# Fitting a minibinder to the loops of a thioredoxin family protein

A cysteine in a loop, with an isoleucine and an arginine a few places along the chain, marks this site on a thioredoxin family protein from the Microgenomates group. A 65-residue helical minibinder meets it through its first and third helices. All structures and binding effects here are computed estimates that experiments would have to confirm.

Target sequence: MTIQNKISNGVNKTQIQILYFPDCPIYKELEKLVQETIKELKIKASLELVNIQTKEDAEKYHFTGSPGLLINGKNIDSLAKDAPVVLRSCKIYRTEEGMKMMPTKKMVIEALLETRNKNKSVVKDCC

Starting binder: NFPFFFFIFMYRIVKKFAGNERKFRKFYRKMLKLAGDDEEAEDFVNSMYNFYLQYVEWRRRRRRQ

Here is the predicted structure of the unmutated complex.
């Protein structure tokens, strides 16, 4: 796979998935926050809402509660990999603002910026 | 509504253990055993465990940083 071939449109497009269980409607606020953030950061992204309805869905996405947030397939919650899968659950996030029912804007910004190759050495060594 | 009651209920449970991980794990195992093959009960118990993981890590960072 040739990652350096940036001529292809959409190669650098960030894939964002919001995992949700309908009875926890906070995913709607997270969707709004993500849309605002990608606009502010001028990031090319796709946003998909994934309705978790079955155990198969929950296991496929390793769902640990609604809403979940995946950026390029990676869950922004570093604890999710070690947590049991659930089906009908709201999620809590440890945040800089306390325990919240969704990630903060700061958390979303930081996760999105990780995909932009912000390696300090690349920027500094040009001169 | 459901999200609000879920949050309050889970928060009250995990707060009782105040970061006493040994005591919480013992409670979690008991609850999981009582759930048995009841999928809804098991889901609820696992939801509590997930909430606890977030709470303990959040509390640990505040005390050590």
């Amino acid at each position: 796979m040739t990652i350096q071939n940036k001529i292809s449109n959409g190669v650098n497009k960030t894939q964002i998935q919001i995992l949700y269980f309908p009875d926890c409607p906070i995913y709607k606020e997270l969707e709004k926050l993500v849309q605002e953030t990608i606009k502010e950061l001028k990031i090319k992204a796709s946003l998909e809402l994934v309705n978790i309805q079955t155990k198969e869905d929950a296991e496929k996405y390793h769902f640990t509660g609604s809403p979940g947030l995946l950026i390029n397939g990676k869950n922004i919650d570093s604890l999710a990999k070690d947590a049991p899968v659930v089906l009908r659950s709201c999620k809590i996030y440890r945040t800089e603002e306390g325990m919240k029912m969704m990630p903060t804007k700061k958390m979303v910004i930081e996760a999105l910026l990780e995909t932009r190759n912000k390696n300090k050495s690349v920027v500094k060594d040009c001169c | 509504n459901f999200p609000f009651f879920f949050f309050i209920f889970m928060y009250r449970i995990v707060k009782k253990f105040a970061g006493n991980e040994r005591k919480f794990r013992k409670f979690y195992r008991k609850m999981l055993k009582l759930a048995g093959d009841d999928e809804e009960a098991e889901d609820f118990v696992n939801s509590m465990y997930n909430f606890y993981l977030q709470y303990v890590e959040w509390r640990r960072r505040r005390r050590r940083q």

Each trial edits the binder and is compared with the baseline, the best design up to that point.

## Trial 1: M10F+F51M+Q54R+R59L

Problem: Binder F51 packs against target I92 and M99, while Q54 touches I92 and hydrogen-bonds to D77 and R94. M10 and R59 have no lasting contact. Is this variant predicted to be a poorer binder?

Solution: Yes, much poorer, with no reliable placement on the target. An arginine beside target R94 may be repelled, though any of the edits could contribute.

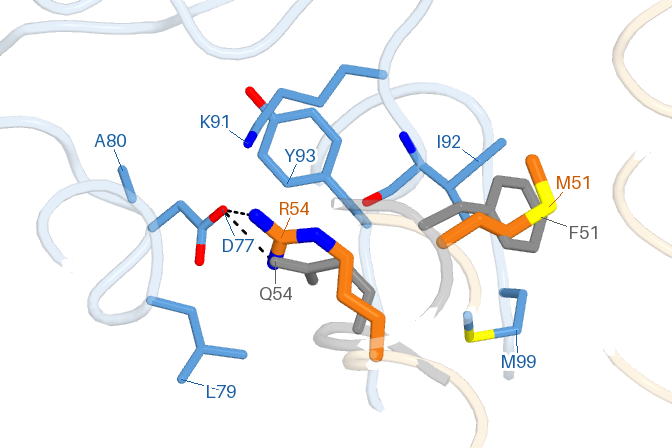
Q54R and F51M near target D77, I92 and M99, with old side chains gray, new ones orange and target residues blue. Only one of the repeated predictions is pictured each time, with dashes for its possible hydrogen bonds; a bond that most other predictions lack is treated as absent in the text.

## Trial 2: F7W+E39D+Y49A+F51H

Problem: Binder F7 and F51 share target I92 and reach M101 and M99, respectively. Y49 rests on target P84, and E39 has no steady partner. Would these edits hurt binding?

Solution: Yes, they are predicted to hurt badly, leaving the pose uncertain. A bulkier ring and a more polar one may both fit poorly around I92.

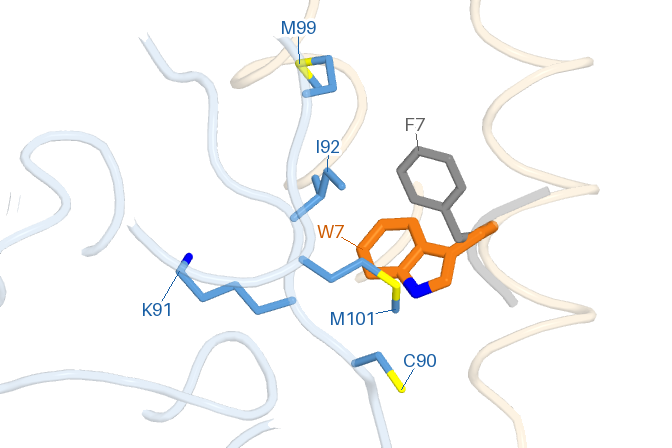
F7W near target C90, I92 and M101, overlaid on the earlier pose.

## Trial 3: F2M+F7M+N46D+L53F

Problem: Binder F2 covers target F21, D23, C24 and C90, and F7 covers I92 and M101. N46 touches target P84, and L53 touches A83. Can this variant out-bind the baseline?

Solution: No, it is predicted to fall far short, without a dependable pose. Flexible methionines may replace the flat rings poorly.

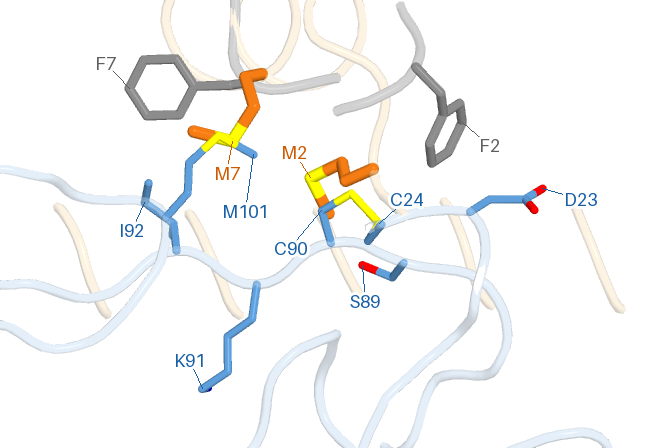
F2M and F7M near target C24, C90 and I92, overlaid on the earlier pose.

## Trial 4: P3Q+N46H+Q54T+R61E

Problem: Binder P3 touches target P25, C90 and M101, and N46 touches P84. Q54 hydrogen-bonds to target D77 and R94, and R61 sits near the likewise positive R94. Is the variant tighter or looser?

Solution: Tighter in the prediction, so it becomes the baseline. E61 forms a salt bridge with target R94, and Q3 adds C24 packing and a hydrogen bond to the I26 backbone. T54 packs along target I92, Y93 and R94, while H46 keeps P84. Replacing repulsion with attraction plausibly helps, but no edit is tested alone.

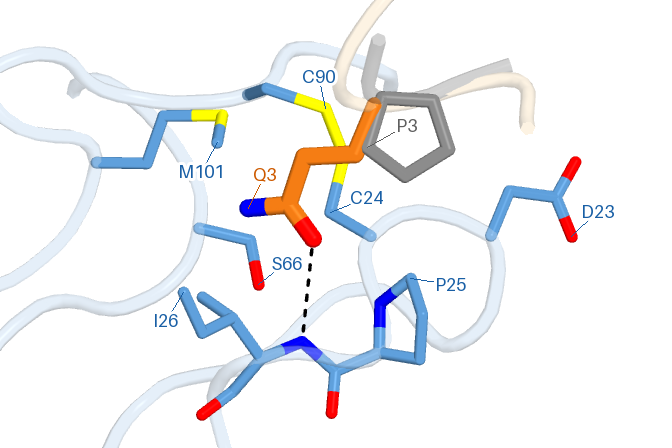
P3Q near target C24, P25 and I26.

## Trial 5: Q3I+D43V+H46L+W58M

Problem: Binder Q3 hydrogen-bonds to the target backbone at I26, and D43 does so at L87 and R88. H46 touches target P84, and W58 covers R94, G98 and M99. Is this variant a stronger binder?

Solution: No, it is predicted to be far weaker, with no trustworthy pose. Isoleucine and valine side chains cannot supply those hydrogen bonds, a possible cause.

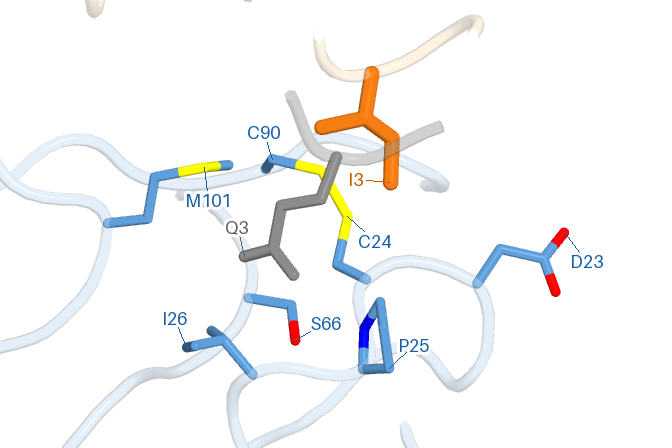
Q3I near target P25, I26 and C90.

## Trial 6: I8A+V45T+S47G+R64Q

Problem: Binder S47 hydrogen-bonds to target S89, whereas I8, V45 and R64 make no regular contact. Is this variant a poorer binder?

Solution: No, it is predicted to be better and becomes the baseline. G47 only grazes target V86 and S89, and the other new residues stay off the interface. The contacts do not explain the gain.

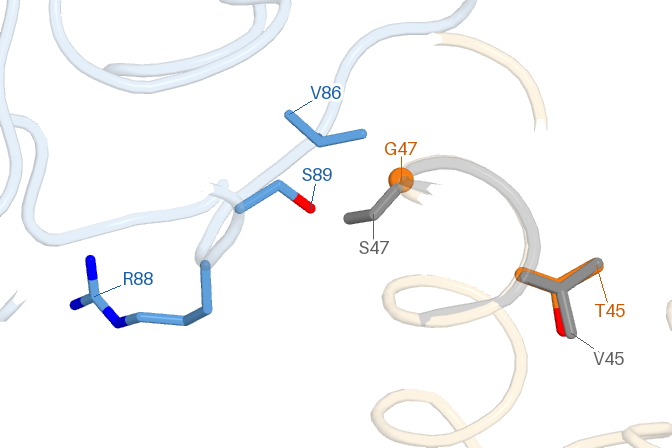
S47G and V45T near target V86, R88 and S89.

## Trial 7: F51M+T54N+W58L+E61R

Problem: Binder F51 and T54 pack against target I92, W58 lies on R94 and M99, and E61 pairs with R94. Would these edits hurt binding?

Solution: Yes, they are predicted to hurt. M51 loses target M99, N54 trades packing for hydrogen bonds to D77 and R94, and L58 adds G98. R61 again puts a positive charge beside target R94, which may outweigh the new bonds.

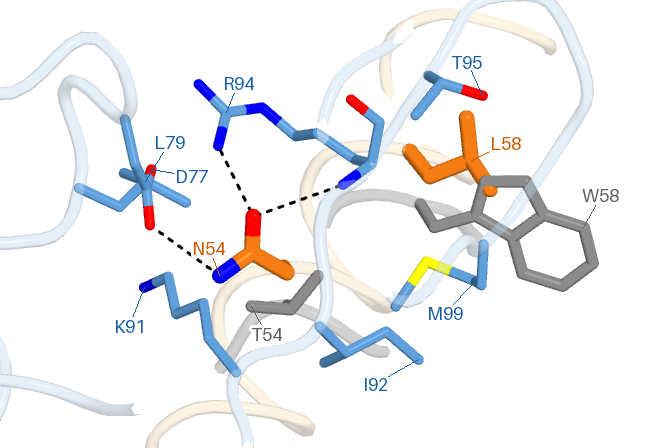
T54N and W58L near target D77, R94 and M99.

## Trial 8: F6Y+E39S+D43A+N50I

Problem: Binder F6 touches target S89 and C90, and E39 pairs with K55. D43 hydrogen-bonds to the target backbone at L87 and R88, and N50 at T64 and P84. Can this variant out-bind the baseline?

Solution: No, it is expected to fall short. Y6, A43 and I50 still pack, but the backbone bonds and the K55 salt bridge vanish. Packing alone seems a poor substitute on these loops.

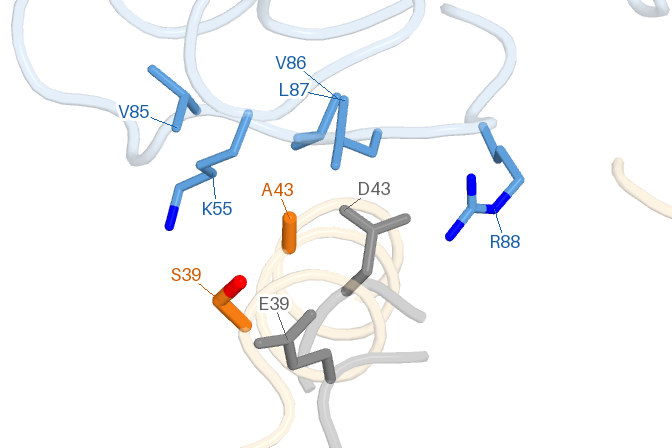
D43A and E39S near target K55, L87 and R88.

## Trial 9: E39Y+W58E+E61Y+R62L

Problem: Binder E39 and E61 form salt bridges with target K55 and R94. W58 packs against R94 and M99, while R62 has no steady partner. Is the variant tighter or looser?

Solution: Neither; predicted affinity roughly matches the baseline, which stays. Y39 packs against target K55 and L87, Y61 against R94, and E58 against R94 and M99. Rings lying along the long, charged side chains may offset the lost salt bridges.

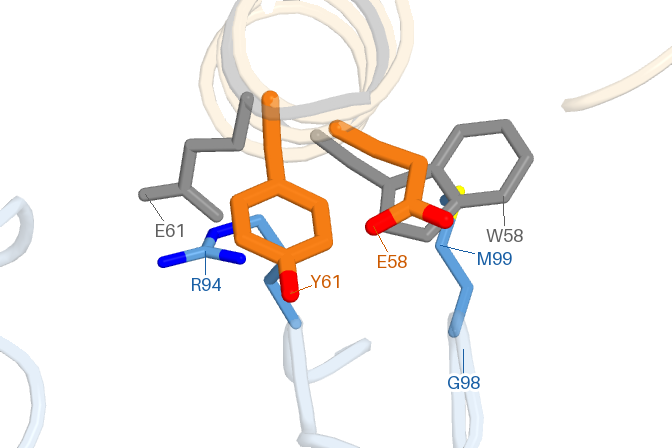
W58E and E61Y near target R94, G98 and M99.

## Trial 10: F2W+Q3W+G47S+Y55R

Problem: Binder F2 and Q3 cover the target patch around C24 and C90. G47 skims target S89, and Y55 touches M99. Is this variant a stronger binder?

Solution: No, it is modelled as much weaker. S47 regains the S89 hydrogen bond and R55 keeps M99, but W2 loses contact, W3 retains only C24 and C90, and binder F6 lifts away. Adjacent tryptophans may be too bulky here.

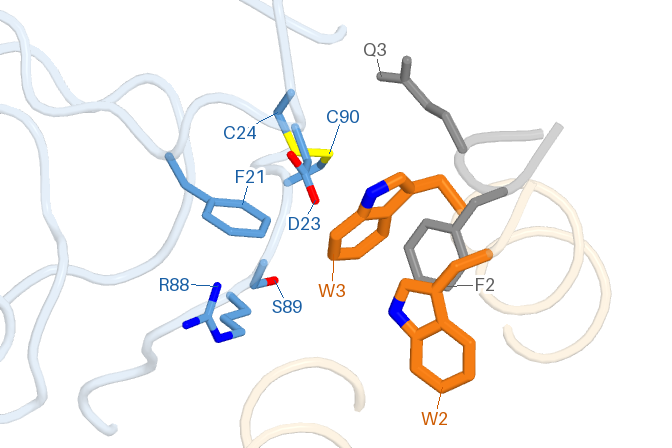
Q3W and F2W near target F21, C24 and C90, with the old binder overlaid on the new pose.

## Trial 11: F5L+V14A+N20S+W58Y

Problem: Binder W58 rests on target R94 and M99, while F5, V14 and N20 lack lasting contacts. Is this variant a poorer binder?

Solution: No, it is predicted to be better and becomes the baseline. Y58 adds target G98, and binder F7 gains C90 and K91, though Q3 lets go of I26 and L53 of A83. The smaller ring may fit better, but the edits outside the interface could also matter.

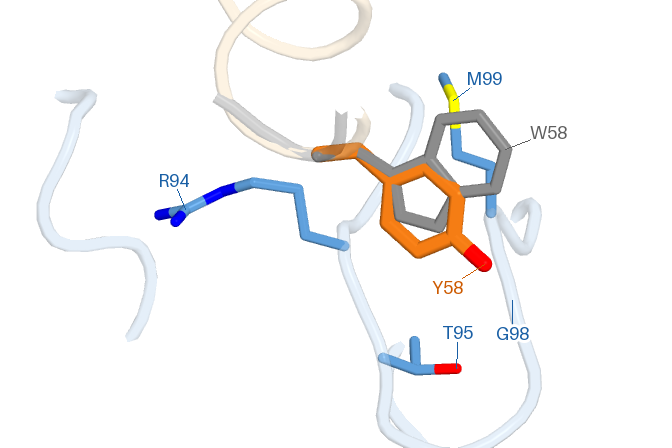
W58Y near target R94, G98 and M99.

## Trial 12: F6V+N50D+T54W+Y58F

Problem: Binder F6 touches target S89 and C90, and N50 hydrogen-bonds to the T64 and P84 backbone. T54 and Y58 both pack against target R94. Would these edits hurt binding?

Solution: Yes, severely in the prediction, and no convincing pose emerges. Aspartate cannot donate hydrogen bonds as asparagine does, and tryptophan may crowd position 54.

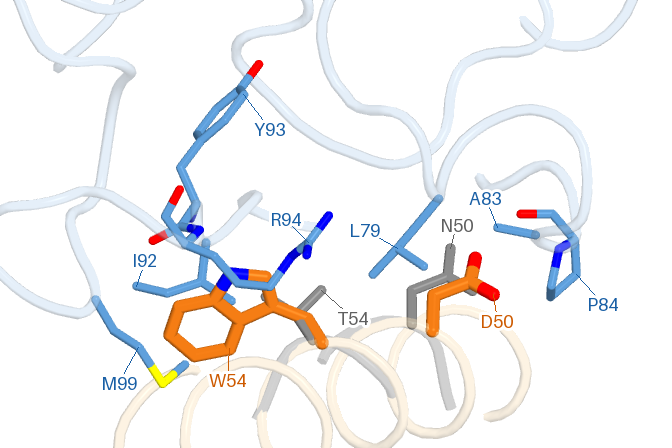
T54W and N50D near target P84, I92 and R94, overlaid on the earlier pose.

## Trial 13: F2P+F7M+F51M+T54N

Problem: Binder F2 covers target F21, D23, C24 and C90, and F7 spans C90, K91, I92 and M101. F51 and T54 also touch I92. Can this variant out-bind the baseline?

Solution: No, it is predicted to fall short. M51 keeps target I92 and N54 hydrogen-bonds to R94, but P2 loses contact and M7 drops K91. Binder Q3 and F6 also lose partners, suggesting a loosened first helix.

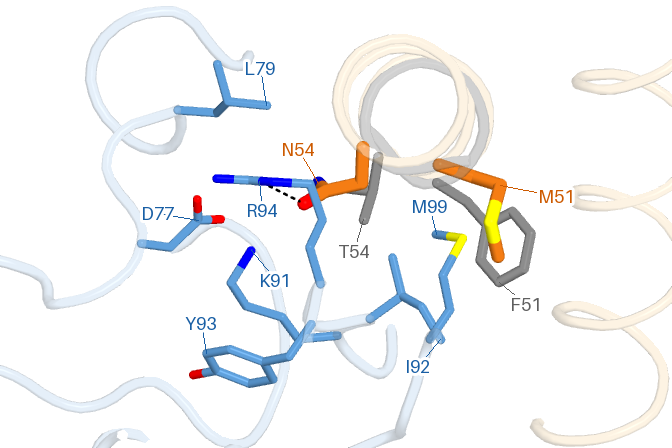
T54N and F51M near target I92, R94 and M99.

## Trial 14: F2H+F7R+N50W+E57Q

Problem: Binder F2 and F7 share target C90, N50 bonds to the T64 and P84 backbone, and E57 touches L79 and R94. Is the variant tighter or looser?

Solution: Far looser, as modelled. H2 bonds to the target R88 backbone but leaves both cysteines, and R7 keeps only M101. W50 trades target P84 for D77, L79, A80 and A83, while Q57 keeps its partners. Lost hydrophobic cover around C90 and I92 is a likely cost.

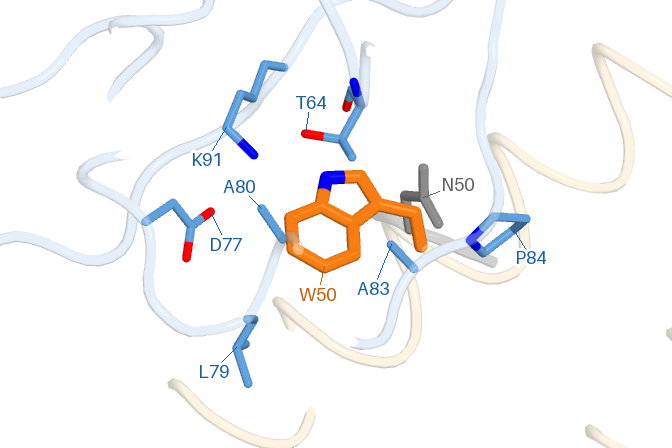
N50W near target T64, L79 and A83.

## Trial 15: F2H+F6L+Y28M+E57L

Problem: Binder F2 and F6 meet at target C90, Y28 brushes P84, and E57 touches L79 and R94. Is this variant a stronger binder?

Solution: No, it is predicted to be far weaker. L57 keeps its partners, but H2, L6 and M28 make no steady contact. The first helix probably relies on its phenylalanines to stay seated.

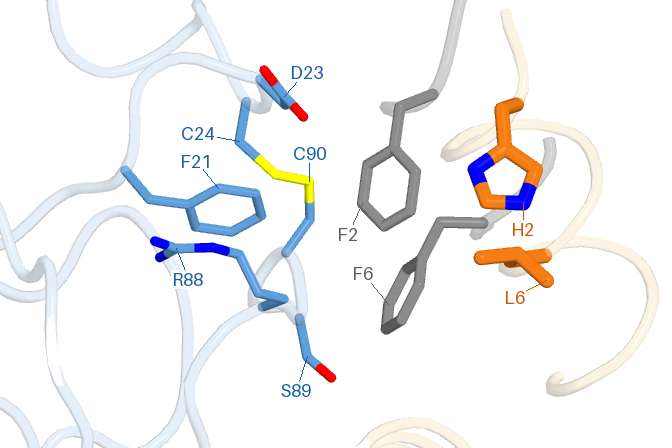
F2H and F6L near target F21, C24 and C90.

## Trial 16: F2N+D43Q+T54D+E61A

Problem: Binder F2 covers both target cysteines, C24 and C90, and D43 bonds to the L87 and R88 backbone. T54 packs against target I92 and R94, and E61 pairs with R94. Is this variant a poorer binder?

Solution: Yes, much poorer in the prediction, with its placement unresolved. Several anchors change together, and D54 might also be repelled by target D77.

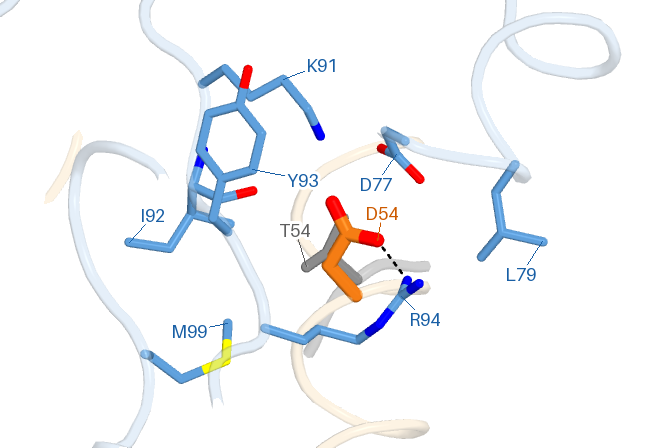
T54D near target D77, I92 and R94.

## Trial 17: F2Y+F6L+D43F+H46I

Problem: Binder F2 and F6 pack against target C90, D43 bonds to the L87 and R88 backbone, and H46 touches P84. Would these edits hurt binding?

Solution: Yes, they are predicted to hurt greatly, and no credible pose results. Phenylalanine cannot reproduce the hydrogen bonds of D43, although the other edits may share the blame.

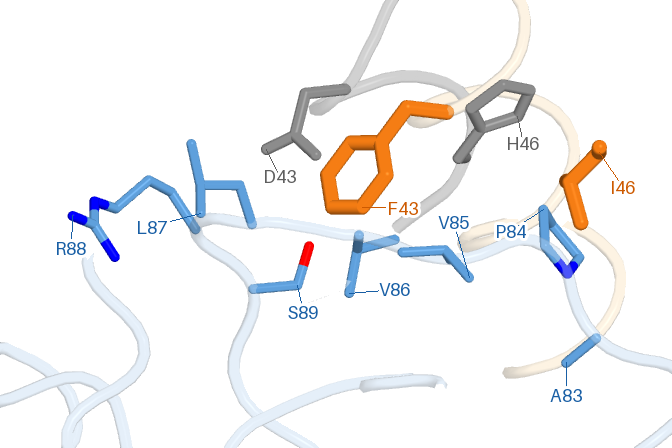
D43F and H46I near target P84, L87 and R88, overlaid on the earlier pose.

## What the target wants from a binder

The best design comes from trial 11 and carries P3Q+F5L+I8A+V14A+N20S+V45T+N46H+S47G+Q54T+W58Y+R61E+R64Q. It is predicted to bind far better than the start, with a confidently modelled interface.

Final binder: NFQFLFFAFMYRIAKKFAGSERKFRKFYRKMLKLAGDDEEAEDFTHGMYNFYLTYVEYRRERRQQ

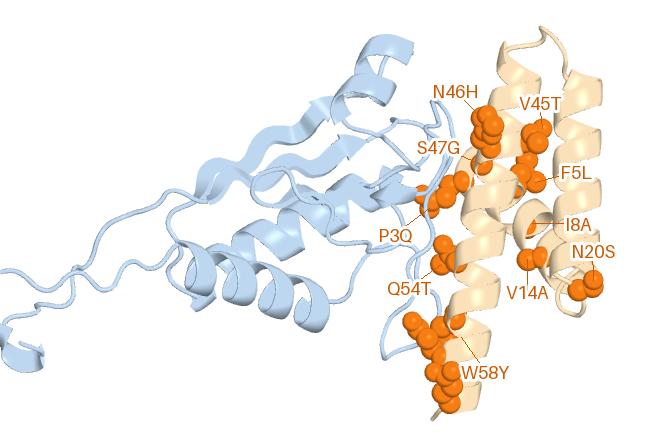
The final complex, with the target pale blue, the binder pale orange and side chains that differ from the start as orange spheres.

Because edits always come in groups, these preferences are inferences. The predictions favor phenylalanines at binder positions 2, 6, 7 and 51, covering target F21, C24, C90 and I92, with Q3 alongside. Every variant that replaces one of these rings fares worse.

Along the target loops, they favor binder D43 and N50, whose short polar side chains hydrogen-bond to exposed backbone. H46 and Y49 rest on target P84, and glycine is accommodated at binder position 47.

Around target R94, they favor a compact T54, a tyrosine at 58 and E57 packed alongside. Binder E61 and E39 pair with target R94 and K55, although a variant with tyrosines at both positions does about as well.

The predictions argue against a positive charge facing target R94, bulky or charged residues at binder position 54, paired tryptophans at 2 and 3, and trading the backbone hydrogen bonds of D43 and N50 for hydrophobic packing.